Edits to an antibody Fv against an anti-sigma factor antagonist

Target, an anti-sigma factor antagonist from unclassified Actinomycetota: MVMTLALAVDQTRSPTVLSVGGELDLNTAPELLEALTRLIDAGLRTVIVDLAGVGFCDSSGLSVLVRMRNRLDELGGELTMAGATPIVARVLEVSGLTEVFSIYPSVDEARAALDGPNGLDGPNGPSGLDGSAAGLPDDGRGPGTRLVE

Starting Fv: VH: EVQLQESGPSLVKPSQTLSLTCSVTGDLRRFFFLSWIRKFPGNKLEYMGYIINVRFAFYHPSLKSRISITRDTSKNQYYLQLNSVTTEDTATYYCASYGQDVWGAGTTVTVSS VL: DIVLTQSPATLSVTPGDSVSLSCRASQSVSTGVHWYQQKSHESPRLLIKYTSELASGIPSRFSGSGSGTDFTLSINSVETEDFGMYFCQQDYTDAYTFGGGTKLEIK

Folding the sequences together gives this model.
């Protein structure tokens, strides 16, 4: 039996949202890695990873999230996480990643924090996968918000 | 600024456990990904495994039965244990912050009777 | 494991030459290949990440290209400090692997 992730990219609004569904483990983590890699290679610099559909995450899943967050940070961008289930939220907390990642209870809250009162797109607006533009990264220090309830 | 330094024995006898320490100076929270890599005689590199903070470790399948990577947060130190060593485990061992290009200077370990 | 095969094993050049080093993966690794330099008695030093992203502080004479299974590190006009070992590494799967290395040496 081959397990796969459900992956969906929403580029209709800035910033782009990558929705992830399933279990993030040794067998599926490469699919998440490839999806994020394709977005970054296409010029995306700010992304929200929606974890609402993720029921399990081990060290393999965390590795991808950490590596891609660090890659985006070095490019002047940002990886933000949203919607973690209670199980995944605890994994993020006990791993200490809540001190490093920008994590929000929902995509809507993540968007609100990233858009700010200025309103207009960040670097990954219409410049997503299929509509790339040379994006100036918007990396005003993200709120650094910890996952709280 | 982050610095890493390996320490431990330079000589270990076959069948014993190799134990190494990686001491961290500076703030690693932005780099929560600590790895162990070794370089064999003949310039072959092997990625041994990693730990994310204290609980989430991955070990290369070739070493999985013998290796342990752990962290002591109170001392800001990481540890490598490699059980049941043989002369084929003779190498220079490095700790490194994966993706951020922060490496220790390496420590050479010889496994010999 | 994903095997990375580097060629040539040794490359002898004169300073000022331009060279290309090859890394071939046993299966697709997308763009998840990184290049390191290691000189005698030093720790590895990251040159290129994700196929083509130049690491901080690395001279622009270094560049990388490729995707899937075939990757190239290029050095335009080799300088004397460039001699040493070069390794590719993949992180497409959690069982990260290194290539066997290419020794760049003075002719």
């Amino acid at each position: 039996m081959v397990m796969t992730l459900a992956l969906a990219v929403d580029q209709t609004r800035s910033p782009t949202v990558l929705s992830v569904g399933g279990e993030l483990d040794l067998n599926t983590a490469p699919e998440l890695l490839e999806a994020l890699t394709r977005l970054i290679d296409a010029g995306l610099r700010t992304v929200i990873v929606d974890l609402a559909g993720v029921g399990f995450c081990d060290s393999s899943g965390l590795s991808v999230l950490v590596r891609m967050r660090n890659r985006l940070d070095e490019l002047g961008g940002e990886l933000t996480m949203a919607g973690a289930t209670p199980i995944v939220a605890r994994v993020l907390e006990v791993s200490g990643l809540t001190e490093v990642f920008s994590i929000y209870p929902s995509v809507d809250e993540a968007r609100a924090a990233l858009d700010g009162p200025n309103g207009l797109d960040g670097p990954n607006g219409p410049s997503g996968l299929d509509g790339s533009a040379a994006g100036l990264p918007d990396d005003g220090r993200g709120p650094g918000t910890r996952l709280v309830e | 600024e982050v610095q890493l330094q390996e320490s431990g024995p330079s000589l270990v006898k076959p069948s014993q456990t190799l134990s190494l320490t990686c001491s961290v100076t500076g703030d690693l929270r932005r780099f929560f990904f600590l790895s162990w890599i070794r370089k064999f005689p003949g310039n072959k590199l092997e990625y041994m495994g990693y730990i994310i903070n204290v609980r989430f470790a991955f070990y290369h399948p070739s070493l999985k039965s013998r290796i342990s990577i752990t962290r002591d947060t109170s001392k800001n130190q990481y540890y490598l244990q490699l059980n049941s060593v043989t002369t084929e485990d003779t190498a220079t061992y490095y700790c490194a912050s994966y993706g951020q290009d922060v490496w220790g200077a390496g420590t050479t370990v010889t496994v010999s009777s | 494991d994903i095997v990375l095969t580097q060629s040539p094993a040794t490359l002898s050049v004169t300073p000022g030459d331009s060279v290309s080093l090859s890394c071939r993966a046993s299966q697709s690794v997308s763009t998840g290949v990184h290049w390191y330099q290691q000189k005698s008695h030093e720790s590895p030093r990251l040159l290129i990440k994700y196929t083509s992203e130049l690491a901080s502080g690395i001279p622009s004479r270094f560049s990388g290209s490729g995707s899937g299974t075939d990757f190239t590190l290029s050095i335009n006009s080799v300088e004397t400090e460039d001699f040493g070992m070069y390794f590719c590494q993949q992180d497409y799967t959690d069982a990260y692997t290194f290539g066997g290395g290419t020794k760049l040496e003075i002719k």

The modelled site centered on the target helix bearing Ser63, Arg67 and Arg71, flanked by a largely nonpolar patch around Val94 and a helix bearing Glu34. Binder residues are prefixed H: (heavy) or L: (light) and numbered sequentially along each chain; unprefixed residues are the target's. All structures and binding changes were computed, and none was confirmed by measurement. Each design was built on the current lead, initially the starting Fv, and its edits were carried forward only if it improved on that lead.

Design 1. The binder bearing H:Phe56→Tyr/H:Ala57→Gln was predicted to perform like the current lead. In CDR-H2, tyrosine kept the phenylalanine's packing against Ser59, Leu62, Val91, Val94 and Ser95, suggesting room for a hydroxyl. H:Gln57 added a backbone hydrogen bond to Ser59, but the pose shifted with no net benefit.

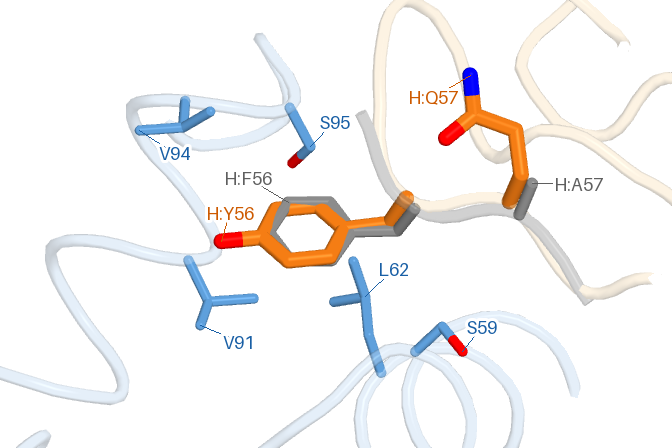
H:Phe56→Tyr/H:Ala57→Gln near Ser59, Leu62 and Val94, with old side chains gray, new ones orange and target residues blue. The close-ups each come from a single predicted structure, whose polar contacts are dashed; some don't hold up in repeat predictions, and the text doesn't count them.

Design 2. With H:Ala57→Thr/L:Ser56→His, predicted binding stayed about the same. H:Thr57 also bonded to Ser59 through its backbone, an interaction needing no particular side chain. Neither residue at L:56, in CDR-L2, made lasting contact with the target.

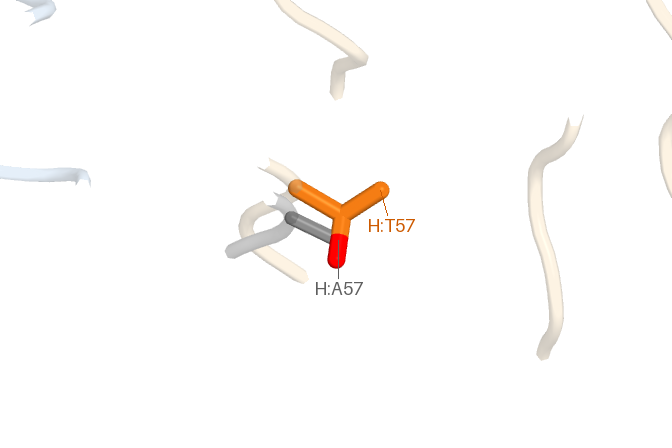
H:Ala57→Thr, with no target residue close enough to be drawn.

Design 3. After H:Asn53→Phe/H:Gly99→Ser, the complex was expected to form less readily. Phenylalanine lay against Ser95, Gly96 and Val100 but could not replace the asparagine's hydrogen bond to the Ser95 backbone. In CDR-H3, H:Ser99 lost the glycine's faint contact with Glu74, while H:Asp101 came near that like charge. Either change could have been costly.

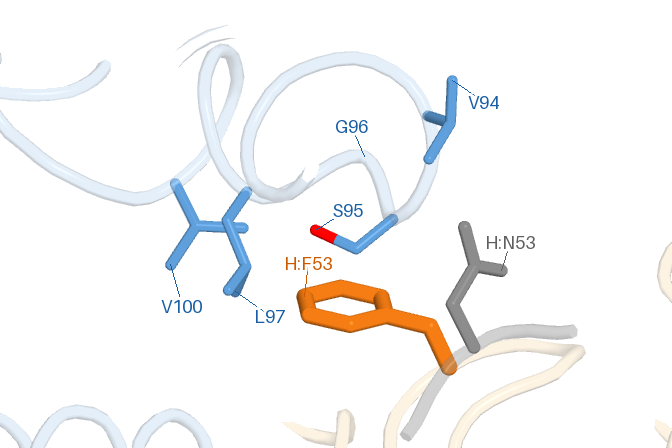
H:Asn53→Phe beside Ser95, Gly96 and Val100.

Design 4. The modelled grip of the H:Phe56→Ile/L:Tyr96→Glu variant loosened sharply. The pose shifted, and H:Ile56 retained only Ser59. In CDR-L3, the tyrosine had hydrogen-bonded to Ser63 and Arg67 and packed against the arginine. Glutamate, despite its complementary charge, only grazed Arg67, plausibly because it lacked the ring's reach and surface.

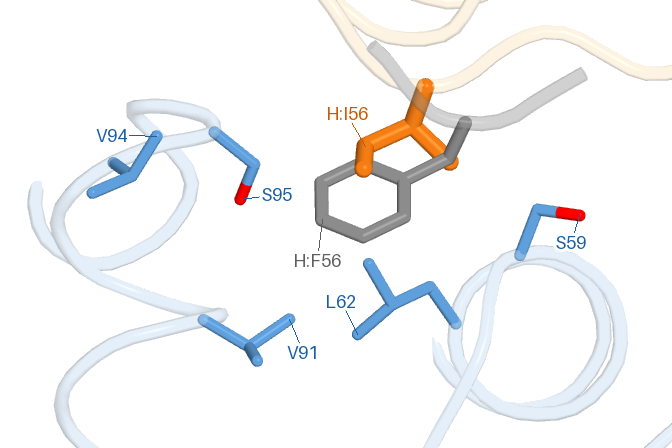
H:Phe56→Ile with Ser59, Leu62, Val91, Val94 and Ser95.

Design 5. The H:Leu34→Trp/L:Tyr92→Leu variant was predicted to perform better than the current lead and replaced it. L:Leu92 rested against Pro30 and Glu34, giving up the tyrosine's Leu33 contact and hydrogen bond to Glu34. H:Trp34, like the leucine before it, had no steady target contact, but H:Asn53 gained a hydrogen bond to the Gly96 backbone and H:Val54 met Ser95. Tryptophan may have repositioned neighboring loops, though similar contacts had appeared in designs 1 and 2 without benefit, leaving the gain unexplained.

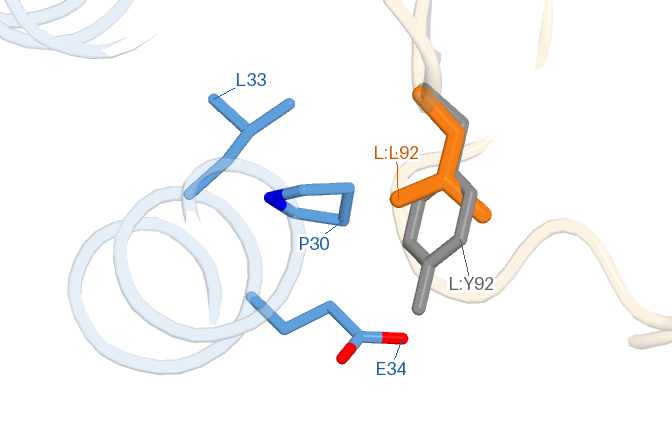
L:Tyr92→Leu beside Pro30, Leu33 and Glu34.

Design 6. The binder bearing H:Phe56→Leu/L:Asp91→Glu underperformed the current lead in the prediction. H:Leu56 lost Val91 and Val94. L:Glu91 kept the salt bridge and backbone hydrogen bond to Arg67 but no longer packed against it, and nearby heavy-chain hydrogen bonds to Ser59 disappeared. The longer acid may have disturbed the fit, although neither edit was tested alone.

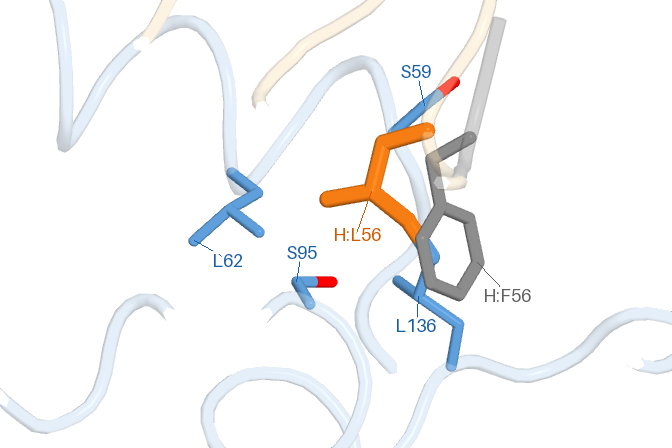
H:Phe56→Leu near Ser59, Leu62 and Ser95, with the old binder laid onto the new pose.

Design 7. With L:Thr31→Arg/L:Glu53→Asp, predicted binding fell steeply, and no reliable pose emerged. The threonine, in CDR-L1, had nestled against Leu33, Glu34 and Thr37, and the glutamate had formed a salt bridge with Arg71. A bulky cation may have fitted poorly near Arg67 and Arg71, but no new contacts were available to test this reading.

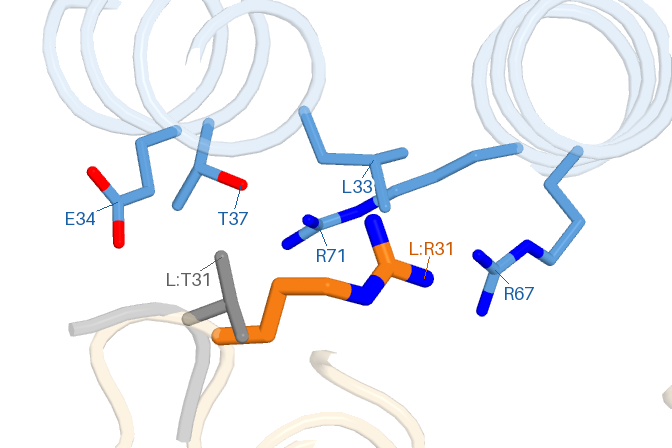
L:Thr31→Arg with Leu33, Glu34, Thr37, Arg67 and Arg71.

Design 8. After H:Ile52→Leu/H:Gly99→Leu, the complex was expected to form more readily, and this design became the current lead. H:Leu52 kept Leu62 and Ser63 and also reached Leu97, suggesting that branching farther from the backbone suited this nonpolar surface. H:Tyr50 switched its hydrogen bond from the Ser59 backbone to Ser63. H:Leu99 only brushed Glu74, so any contribution from it was probably indirect.

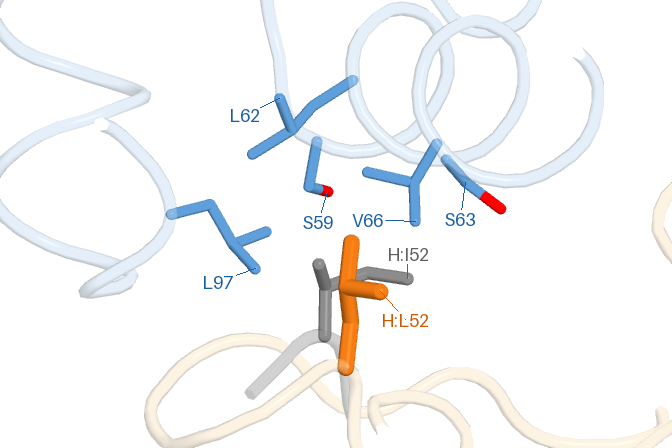
H:Ile52→Leu with Leu62, Ser63 and Leu97.

Design 9. The computed grip of the H:Arg55→Gly/H:Phe58→Val variant loosened. Both original CDR-H2 residues had touched the target only lightly. Glycine lost that contact and valine packed against Ser59, while H:Phe32, H:Phe33 and H:Leu52 lost Leu97, Val66 and Ser63, respectively. The larger side chains may have helped hold the loops in place.

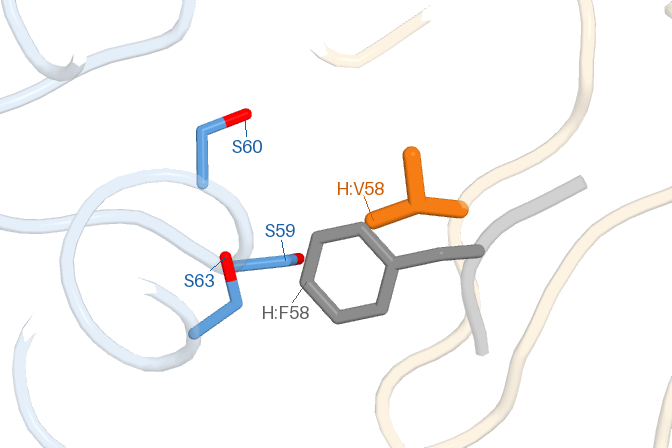
H:Phe58→Val near Ser59, Ser60 and Ser63.

Design 10. The H:Phe56→Leu/L:Glu53→Arg variant was predicted to perform on par with the current lead. This time H:Leu56 preserved the ring's contacts except Val94. L:Arg53 traded the salt bridge with Arg71 for one with Glu74 and hydrogen-bonded to that residue's backbone. With both charges on offer, this end of the helix apparently accommodated either partner.

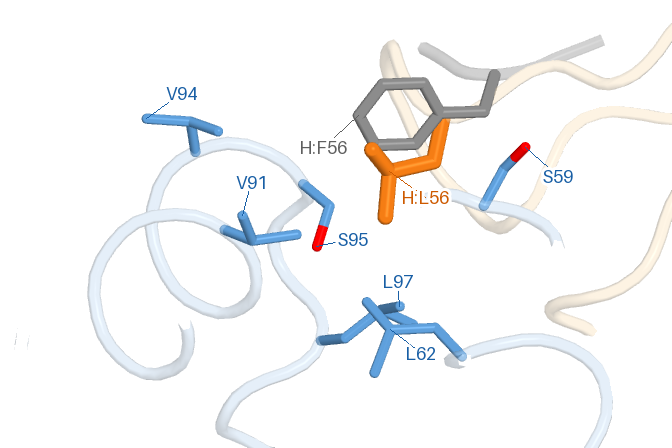
H:Phe56→Leu with Leu62, Val91, Val94 and Ser95.

Design 11. In the model, the binder bearing H:Phe56→Asn/H:Leu99→Asn underperformed the current lead by a wide margin. H:Asn56 abandoned the nonpolar patch and merely skimmed Ser59, while H:Asn99 remained marginal at Glu74. The hydrogen bonds from H:Tyr50 to Ser63 and H:Asn53 to Gly96 also vanished. A small amide was probably a poor match for leucine and valine side chains.

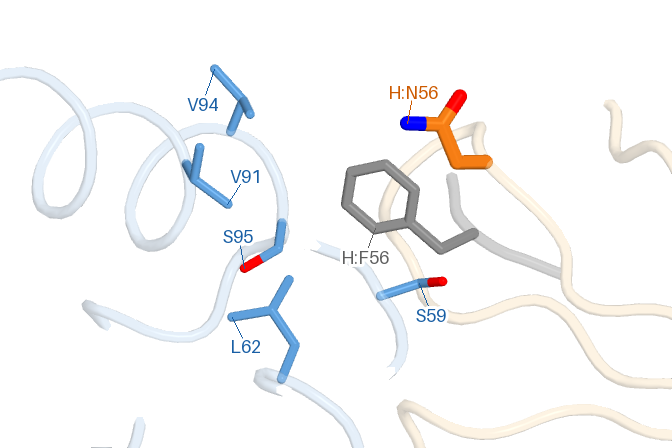
H:Phe56→Asn with Ser59, Leu62, Val91 and Val94.

Design 12. With H:Arg30→Val/H:Tyr98→Ser, predicted binding dropped greatly. The CDR-H1 arginine had hydrogen-bonded to the Val148 backbone despite lying near Arg69; valine made no steady contact. In CDR-H3, serine gave up the tyrosine's packing against Arg67 and only grazed Asn70. Removing a ring from this central arginine was a plausible cause, and CDR-H2 contacts were lost as well.

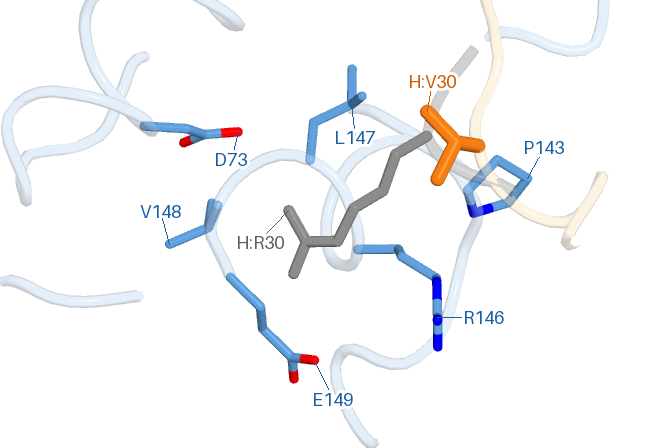
H:Arg30→Val with Asp73, Val148 and Glu149.

Design 13. After H:Phe32→Arg/H:Tyr50→Trp, the complex was expected to form less readily. In CDR-H1, arginine kept Leu97 and Val100 and gained a salt bridge with Glu99, but lost Val66. H:Trp50 packed against Ser59 and Ser63 without the tyrosine's hydrogen bond. The new charge pair apparently did not offset these losses.

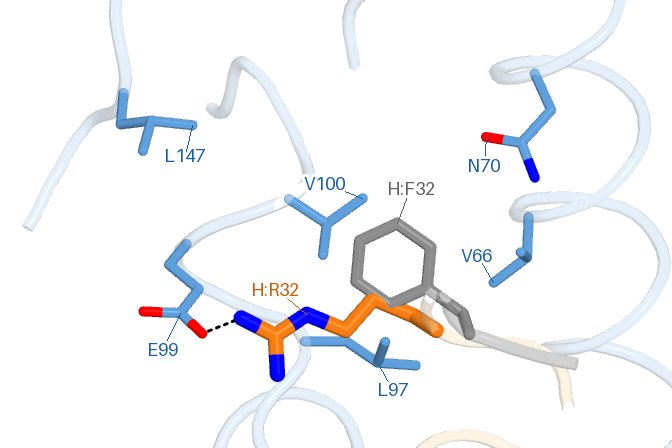
H:Phe32→Arg with Val66, Leu97, Glu99 and Val100.

Design 14. The modelled grip of the H:Phe32→Asp/L:Tyr50→Asp variant loosened severely. H:Asp32 hydrogen-bonded to Asn70 but left Val66, Leu97 and Val100. L:Asp50 lost Met68 and formed a salt bridge with Arg71, while L:Glu53 lost its own. Nonpolar packing thus seemed to have been sacrificed for little polar gain.

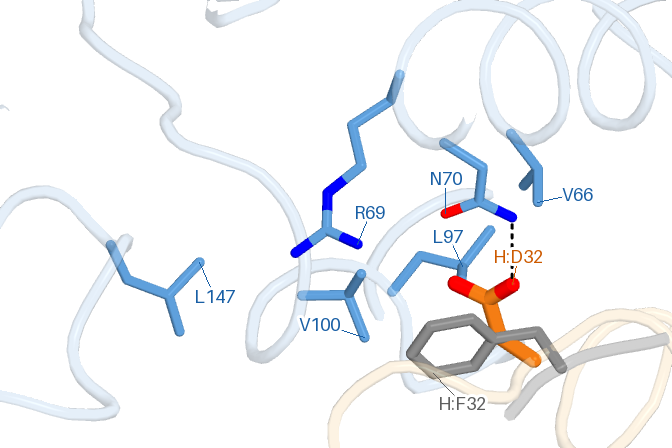
H:Phe32→Asp with Val66, Asn70, Leu97 and Val100.

Design 15. The H:Tyr50→Ile/L:Ser30→Phe variant was predicted to perform worse than the current lead. H:Ile50 no longer engaged Ser63, and L:Phe30 touched Glu34 without the serine's hydrogen bond. Each edit removed a hydroxyl that had paired with a polar target residue, a likely reason for the decline.

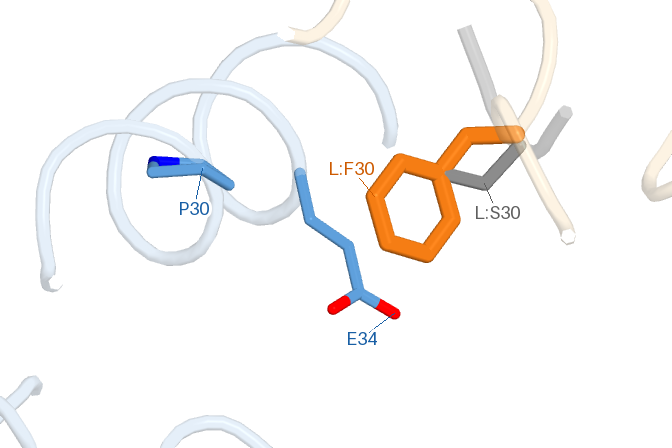
L:Ser30→Phe beside Pro30 and Glu34.

Design 16. The binder bearing H:Arg30→Lys/H:Phe56→Ile was computed to perform like the current lead. H:Lys30 lost the Val148 hydrogen bond but avoided Arg69. H:Ile56 kept the ring's contacts except Val91, and H:Val54 and H:Arg55 gained hydrogen bonds to the Ser95 and Val94 backbones. This tolerance pointed toward L:Tyr96→Glu in design 4 and H:Tyr98→Ser in design 12 as the costlier edits, without proving it.

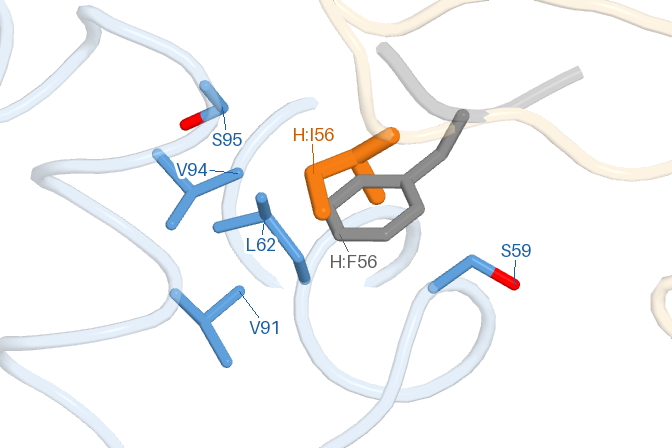
H:Phe56→Ile with Ser59, Leu62, Val94 and Ser95.

Design 8 was the best overall. It carried H:Leu34→Trp/H:Ile52→Leu/H:Gly99→Leu/L:Tyr92→Leu and was predicted to bind far better than the starting Fv, with a confidently modelled interface.

Final Fv: VH: EVQLQESGPSLVKPSQTLSLTCSVTGDLRRFFFWSWIRKFPGNKLEYMGYILNVRFAFYHPSLKSRISITRDTSKNQYYLQLNSVTTEDTATYYCASYLQDVWGAGTTVTVSS VL: DIVLTQSPATLSVTPGDSVSLSCRASQSVSTGVHWYQQKSHESPRLLIKYTSELASGIPSRFSGSGSGTDFTLSINSVETEDFGMYFCQQDLTDAYTFGGGTKLEIK

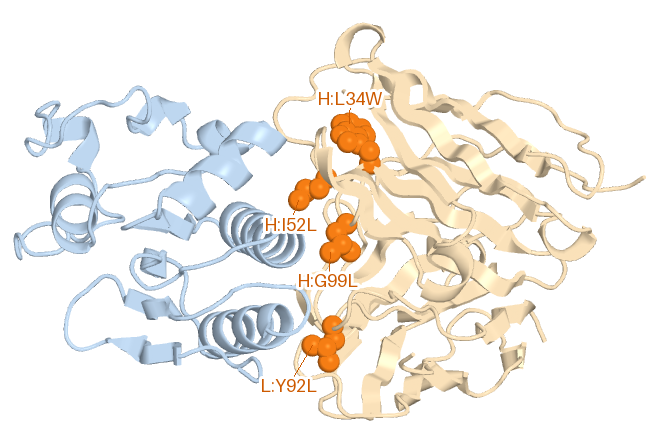
The final complex, with the target pale blue, the binder pale orange and side chains differing from the start as orange spheres.

Although edits were always paired, the predictions favored a consistent chemistry. The surface spanning Leu62, Val66, Val91, Val94, Leu97 and Val100 called for nonpolar side chains: phenylalanine at H:32, leucine at H:52, and an aromatic or large aliphatic residue at H:56. Arg67 was best served by L:Asp91 together with the rings of H:Tyr98 and L:Tyr96, and Met68 and Arg71 by L:Tyr50. Hydrogen bonds were favored from H:Tyr50 to Ser63, H:Asn53 to the Ser95 and Gly96 backbones, and L:Ser30 to Glu34, with a compact threonine alongside at L:31. L:53 accepted a long side chain of either charge. The predictions disfavored trading nonpolar packing for charged or small polar groups, removing those hydrogen-bonding side chains, and trimming the lightly contacting residues of CDR-H2.